# Mutating a nanobody against ribosomal protein uS8

The target was small ribosomal subunit protein uS8 from Candidatus Daviesbacteria.

Target sequence: MVMDTIGDLLIRIKNSYMARRGETEALYSKMALKICELLVNEGYIASCEKKDHKIKIVLKYDSSGSSMSRGEPAITGVKRISKPGRRVYKSKNLLPYVFEGMGVAIISTPKGIMTDKKARKEGVGGEVVAHVW

Starting nanobody, numbered sequentially rather than by an antibody scheme: QVQLVESGGGLVRTGGSLRLSCAASGSTVTRLVAKWYRQAPGLQREWIATINEEGEVAYASSVEGRFTGSRENEETVYLYLNNLEPEDTAVYYCEVLIEETWRRYWGQGTQVTVSS

Computed backbone of the complex, before any changes:
């Protein structure tokens, strides 16, 4: 059975938000941790920390000044785009936009894991790992 | 092309129930997520519930236990409002996220009025 550690990470985060959990855990990998760190920087989770073979993830709910959200989970949905056995690559000019910029695409590039917005700014393309919104 | 229709609002007495519906239609429609919001006069819009494509629902604490969301199919979701109170009086809005367009759509709202 082939594991998709990144797919499992994203689904676990989504499911934990839907269950209104305060935190969750996922299997550690170098790429999984980098994705979690990206999610922290983009405001989709509160924090993350490697703990042995897992990543401890603290979820974030919107409790501040937004007129459209009060206590709403920071992530509405995720979609795994590039999968083991079915990779998806896009050049810098073909990088996706997620919900008119309301979400992000996670791009794996030679310069590291970054958002679609940062990848366009850096002038690089890469593997489209997932959409988060 | 995508048309979003909200319905099911009305006038109901305290303790009553209503079923709101939110339907998205077009030539090819796959709804990723539906969200329910409400806005009472003079108040900020309040998130009520999110219904994902699998039919799982997250609720705001203000309505948990009284409101129930469900997905009928890829095009239609419901919000059952039970044990309604005057404080639930508001315009209820549905926001849907559509995969084919990667866009968000809102309806015009449906009025819910709860009398004493």
């Amino acid at each position: 059975m082939v594991m998709d550690t990144i797919g499992d990470l994203l689904i676990r985060i989504k499911n934990s938000y839907m269950a209104r959990r305060g935190e969750t855990e996922a299997l550690y990998s170098k790429m999984a941790l980098k994705i979690c760190e990206l999610l922290v920087n983009e405001g989709y989770i509160a924090s993350c920390e490697k703990k042995d073979h897992k990543i401890k993830i603290v979820l974030k709910y919107d409790s501040s000044g937004s007129s459209m959200s009060r206590g709403e989970p920071a992530i509405t949905g995720v979609k795994r785009i590039s999968k083991p056995g079915r990779r998806v690559y896009k050049s810098k000019n073909l990088l996706p936009y997620v919900f008119e910029g309301m979400g992000v695409a996670i791009i794996s590039t030679p310069k590291g894991i970054m958002t679609d917005k940062k990848a366009r700014k850096e002038g690089v393309g890469g593997e489209v790992v997932a959409h988060v919104w | 092309q995508v048309q979003l229709v909200e319905s099911g609002g009305g006038l109901v007495r305290t303790g009553g129930s209503l079923r709101l519906s939110c339907a998205a239609s077009g030539s090819t429609v796959t709804r990723l997520v539906a969200k329910w919001y409400r806005q009472a006069p003079g108040l900020q819009r309040e998130w009520i519930a999110t219904i994902n494509e699998e039919g799982e629902v997250a609720y705001a604490s203000s309505v948990e236990g009284r409101f129930t969301g469900s997905r009928e199919n890829e095009e239609t979701v419901y919000l059952y409002l039970n044990n309604l109170e005057p404080e639930d009086t508001a315009v209820y809005y549905c926001e849907v996220l559509i995969e084919e367009t990667w866009r968000r759509y809102w309806g015009q709202g449906t009025q819910v009025t709860v009398s004493s």

All structures and binding outcomes here are predictions drawn from modeled interfaces, not measurements.

Trial 1. V33P in CDR1, with I98F and R103Y in CDR3, scored far below the starting design, which remained the baseline. Binder V33 had packed against target T76, I98 had grazed target F99, and R103 had formed a salt bridge with target E100. The variant had no reliable pose. Proline restricts the backbone and tyrosine lacks arginine's charge, but neither could be singled out.

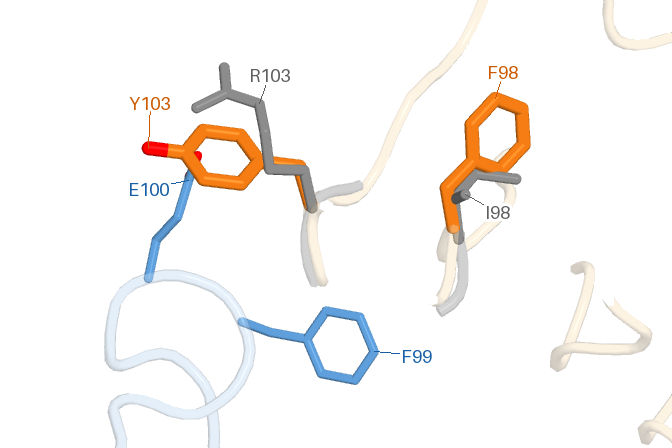
R103Y and I98F near target F99 and E100, with the variant laid onto the earlier pose (old side chains gray, new ones orange, target residues blue). Here and below, any dashes link polar atoms that lie close in one sampled model; only those that persist from model to model count as bonds in the text.

Trial 2. L32I in CDR1 ranked about level with the baseline and was not kept. Neither isomer made steady contact with the target, which may explain the indifference. Elsewhere, binder R103 lost its salt bridge to target E100 at no evident cost.

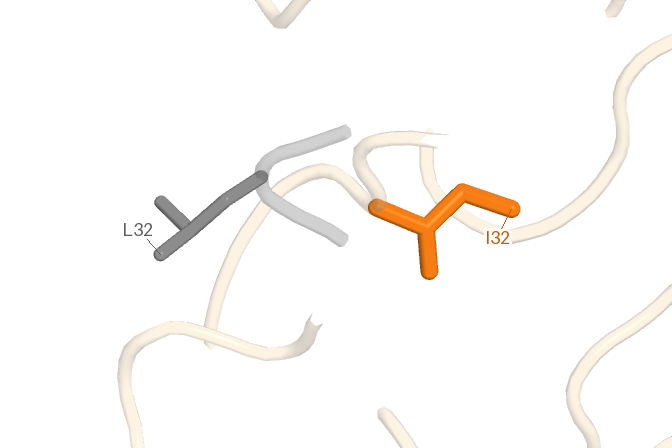
L32I, with the old binder laid onto the new pose and no target residue close enough to draw.

Trial 3. Y59G in CDR2 and L97V in CDR3 were computed to be unfavorable and were dropped. Binder Y59 had brushed target R20, while L97 had rested against target F99. The variant could not be placed with confidence. Both mutations removed bulk, so lost packing or a more flexible CDR2 could have been responsible.

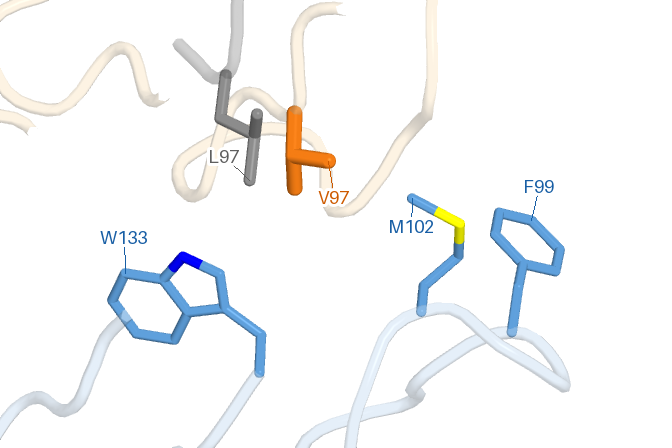
L97V beside target F99, M102 and W133.

Trial 4. E56M in CDR2, with E99S and E100Q in CDR3, ranked higher and became the baseline. Binder E56 had only skimmed target N15 and M18, whereas methionine packed against M18, a plausible nonpolar partner on that helix. Binder S99 gave up the glutamate's salt bridge to target K79, and binder position 100 made no steady contact before or after. Binder T50 gained packing on target T76, while K35 lost its packing and hydrogen bond there. The new methionine may have helped, but it was not tested alone.

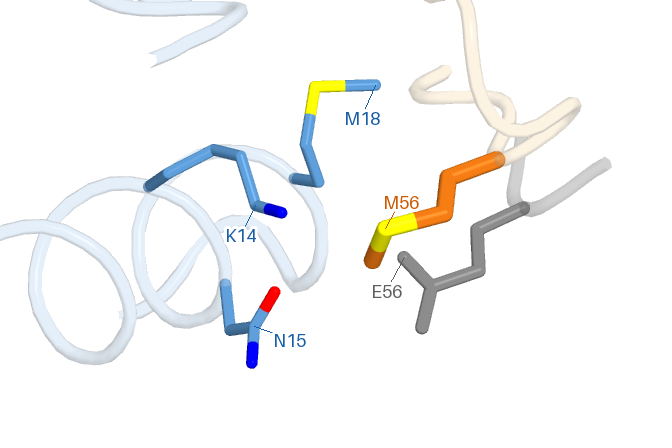
E56M beside target K14, N15 and M18.

Trial 5. W102R in CDR3 was expected to give a much weaker binder and was discarded. The tryptophan had packed against target V98 and W133, and with arginine no dependable pose emerged. This single mutation suggested that the nonpolar patch needed a broad ring, which a flexible, charged chain could not replace.

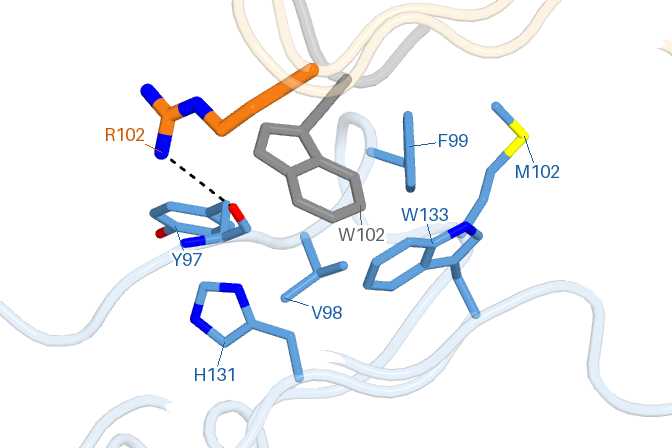
W102R among target Y97, V98, F99, M102, H131 and W133.

Trial 6. N52W and E54Q in CDR2, with R104W in CDR3, ranked far worse, leaving the baseline unchanged. Binder W52 kept the asparagine's contact with target M18 and added a hydrogen bond to the T76 backbone. Binder W104 extended from target M102 to T76 and W133, while Q54 traded the salt bridge with target K14 for packing on M18. The pose shifted: binder E53 paired with K14, K35 returned to T76, and T50 and A58 lost their packing. The added contacts apparently did not make up for the disrupted arrangement.

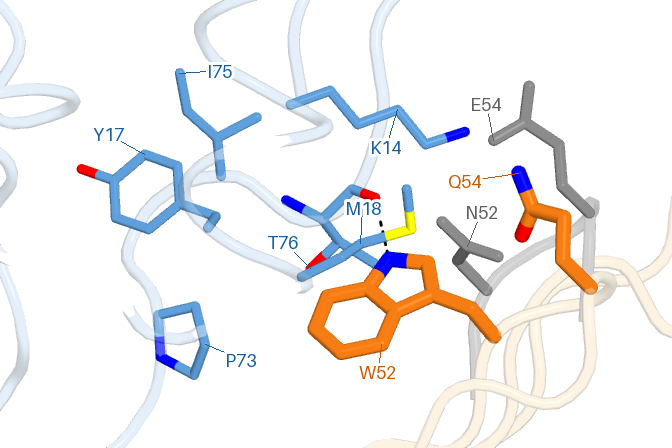
N52W and E54Q with target K14, Y17, M18, P73, I75 and T76.

Trial 7. L32W in CDR1, with T50D and E53L in CDR2, scored far below the baseline and was set aside. Binder L32 and E53 had lightly touched target W133, and T50 had packed on target T76. No convincing pose was found. Burying an aspartate near the target's acidic E72 could have been costly, though the other mutations may have contributed.

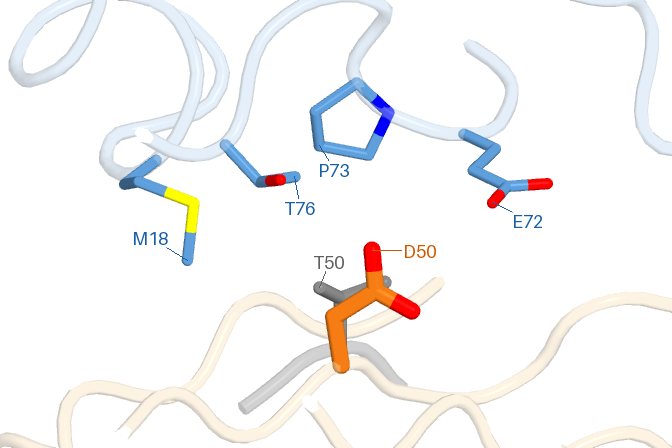
T50D near target M18, E72, P73 and T76, with the variant laid onto the earlier pose.

Trial 8. N52Q in CDR2 and R103N in CDR3 ranked lower and were not carried forward. The longer Q52 kept target M18, reached K14 and hydrogen-bonded to the T76 backbone, while binder N103 lost the arginine's salt bridge to target E100. Binder K35 also replaced T50 against T76. Either the lost charge pair or the altered CDR2 fit might have outweighed the new contacts.

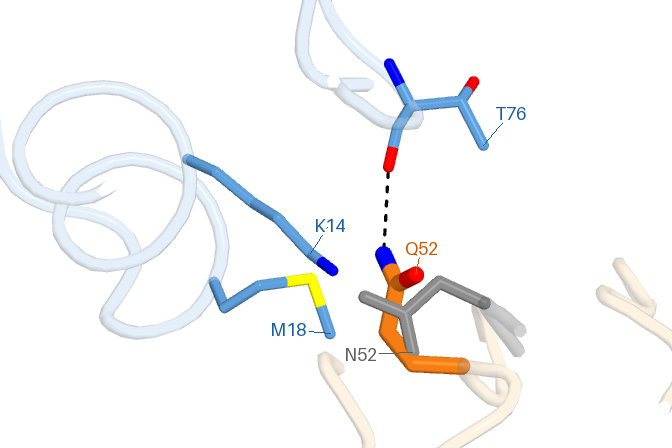
N52Q with target K14, M18 and T76.

Trial 9. L97I in CDR3 was computed to be unfavorable, so leucine stayed. Isoleucine packed against target W133, which leucine had hardly reached, and binder K35 again took over from T50 at target T76. Branching nearer the backbone may have disturbed the local fit, an idea also consistent with the valine in trial 3.

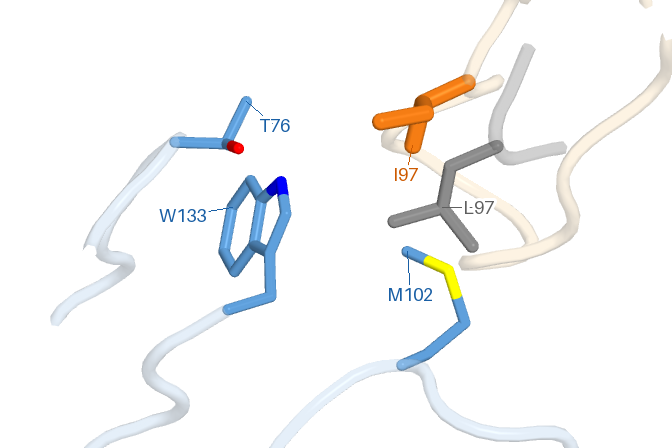
L97I beside target T76, M102 and W133.

Trial 10. R104L in CDR3 scored above the baseline and replaced it. Both side chains packed against target M102. Leucine is a reasonable partner for methionine, but so is the aliphatic stem of arginine, and the unchanged contacts did not explain the gain.

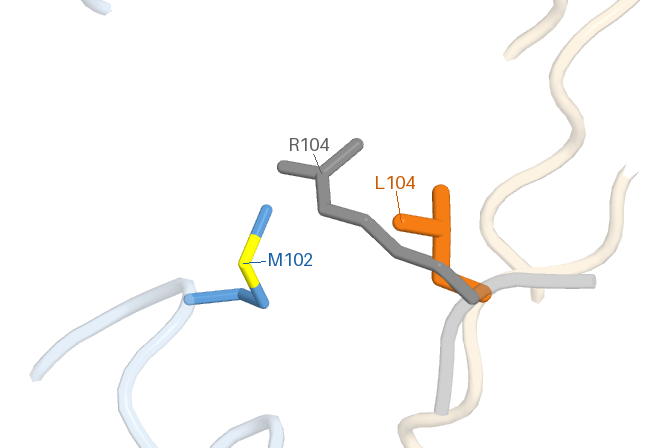
R104L beside target M102.

Trial 11. E53D in CDR2 and the reversal L104R in CDR3 ranked better and formed the next baseline. Binder position 53 still just grazed target W133, and position 104 still packed on target M102. This design differed from that of trial 4 only by E53D, which pointed to the shorter acid as helpful, although no contact showed why.

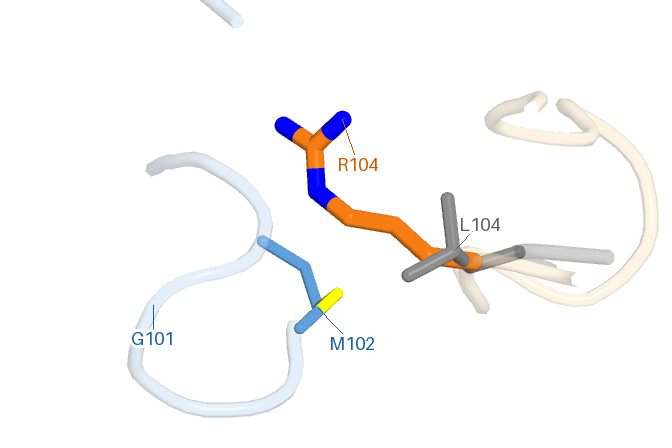
L104R beside target G101 and M102.

Trial 12. V33R in CDR1 ranked far lower and was rejected. Valine had packed against T76 on a target strand, and the arginine variant had no reliable pose. A long, charged side chain probably could not be accommodated where the compact valine had sat.

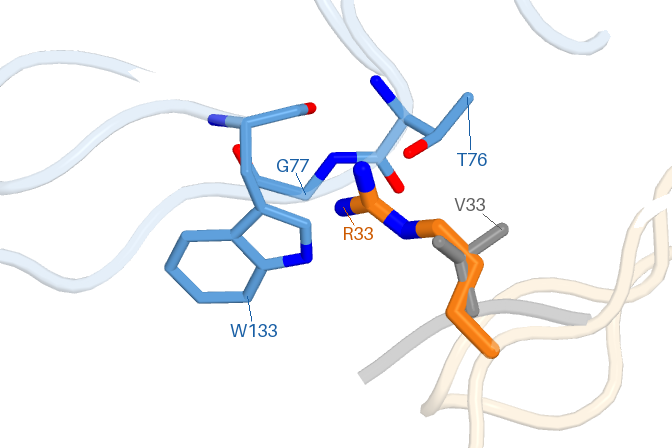
V33R near target T76, G77 and W133, with the variant laid onto the earlier pose.

Trial 13. With E54Q alone in CDR2, the design was expected to be a far weaker binder, and the baseline stood. The glutamate had formed a salt bridge with target K14, and the variant could not be docked confidently. Since glutamine keeps nearly the same shape without the charge, the salt bridge appeared essential. Its loss may also have accounted for much of trial 6.

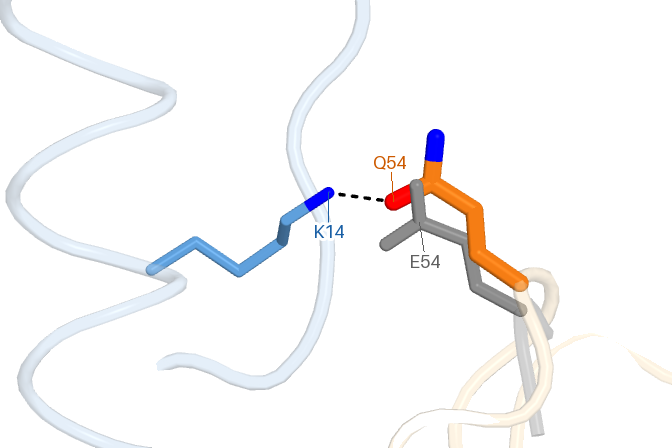
E54Q beside target K14.

Trial 14. L32F and K35R in CDR1, with R103W in CDR3, were computed to be strongly unfavorable and were dropped. Binder L32 had packed on target W133, K35 had formed a salt bridge with target E72, and R103 had brushed target F99 and M102. No trustworthy pose remained. Arginine retains lysine's charge, but its larger head might not have fitted beside E72; the new aromatic rings were also possible causes.

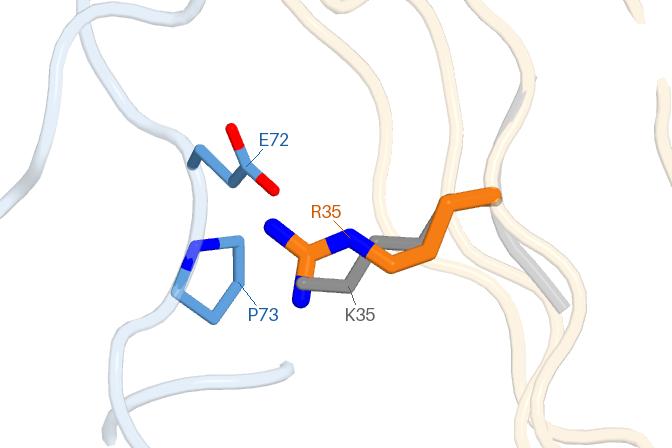
K35R near target E72 and P73, with the variant laid onto the earlier pose.

Trial 15. L32F in CDR1, with T101W and R103K in CDR3, ranked higher and became the baseline. Binder F32 lost the leucine's packing on target W133, position 101 made no steady contact either way, and K103 only grazed target M102. The gains lay elsewhere: binder S99 packed on W133 and R104 hydrogen-bonded to the target G101 backbone, while V33 left target T76. The mutations may have acted indirectly by reshaping the loops. L32F was evidently tolerable here, making it a less likely cause in trial 14.

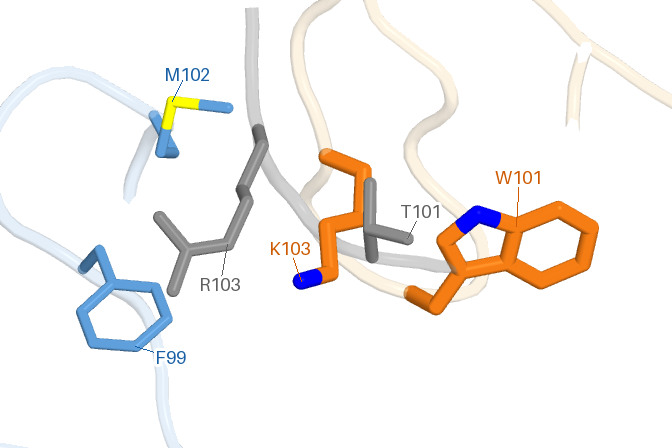
R103K and T101W with target F99 and M102.

Trial 16. N52L and E54Q in CDR2 scored far below the baseline and were not kept. Binder N52 had packed on target M18 and T76 and hydrogen-bonded to the T76 backbone, which a leucine side chain cannot do. Binder E54 had paired with target K14. The pose became uncertain, but E54Q had done that alone, so little could be concluded about leucine.

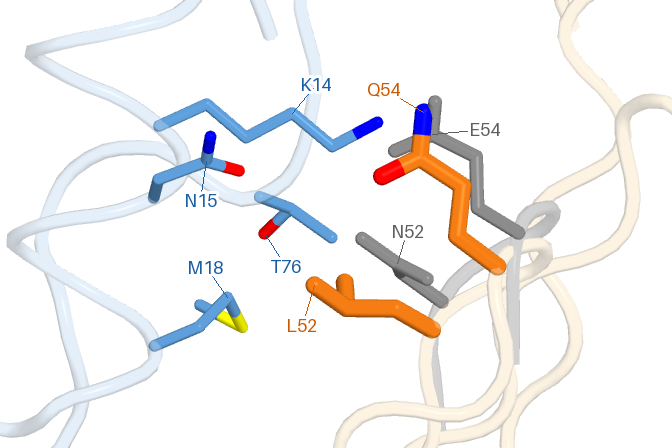
N52L and E54Q with target K14, N15, M18 and T76.

Trial 17. N52D and V57E in CDR2, with S99T in CDR3, ranked much worse, and the baseline held. Binder N52 had contacted target M18 and the T76 backbone, V57 had skimmed M18, and S99 had packed on target W133. The variant lacked a dependable pose. Aspartate cannot donate asparagine's side-chain hydrogen bond, and extra acids may have suited the methionine poorly, though no mutation was isolated.

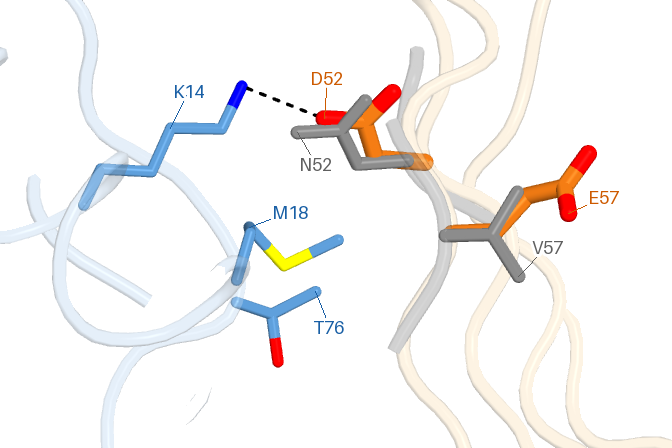
N52D and V57E with target K14, M18 and T76.

Trial 18. R31M in CDR1, A58S in CDR2 and K103R in CDR3 were predicted to weaken binding greatly and were discarded. Binder R31 had made no steady contact and K103 had only brushed target M102, but A58 had nestled against target M18, R20 and P73. No clear pose emerged. A hydroxyl may have been unwelcome in that snug site, although the other mutations could not be excluded.

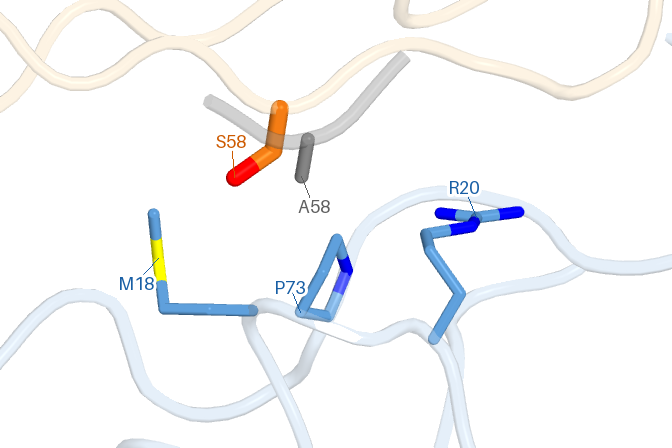
A58S among target M18, R20 and P73.

The best design was that of trial 15, carrying L32F, E53D, E56M, E99S, E100Q, T101W and R103K. It ranked far above the start and had a confidently predicted interface.

Final sequence: QVQLVESGGGLVRTGGSLRLSCAASGSTVTRFVAKWYRQAPGLQREWIATINDEGMVAYASSVEGRFTGSRENEETVYLYLNNLEPEDTAVYYCEVLISQWWKRYWGQGTQVTVSS

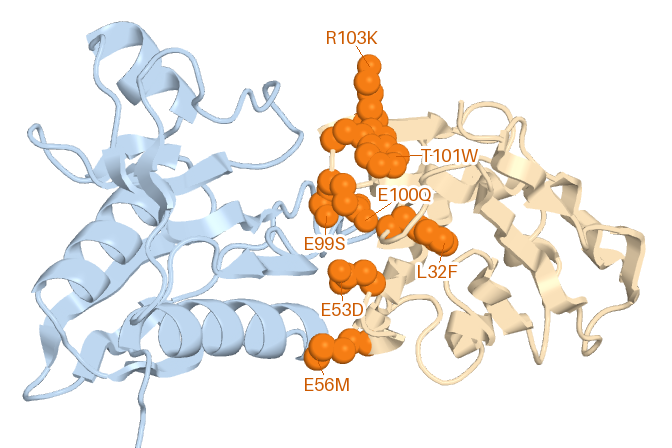
The final complex, with the target pale blue, the binder pale orange and side chains that differ from the start as orange spheres.

For this target, the predictions favored an acid at binder position 54 facing target K14, and tryptophan at 102 against target V98, M102, G103, H131 and W133. Single mutations supported both most clearly. Binder L97 and S99 completed the packing on W133, while leucine or arginine at 104 could cover target M102.

Around target M18, the favored design used binder M56, a small A58 and N52, whose amide suited the target T76 backbone beside binder T50. Binder K35 and Y37 supplied charge and hydrogen bonding for target E72, W47 covered target R20 and G71 to P73, and the Y59 backbone bonded to R20. These roles rested on modeled contacts or grouped mutations and were less certain.

The predictions argued against neutralizing binder E54, placing arginine at 33 or 102, or swapping L97 for isoleucine. More tentatively, they disfavored bulk at 35 or 52 and acids at 50 or 52. Additional contacts alone did not ensure a higher rank.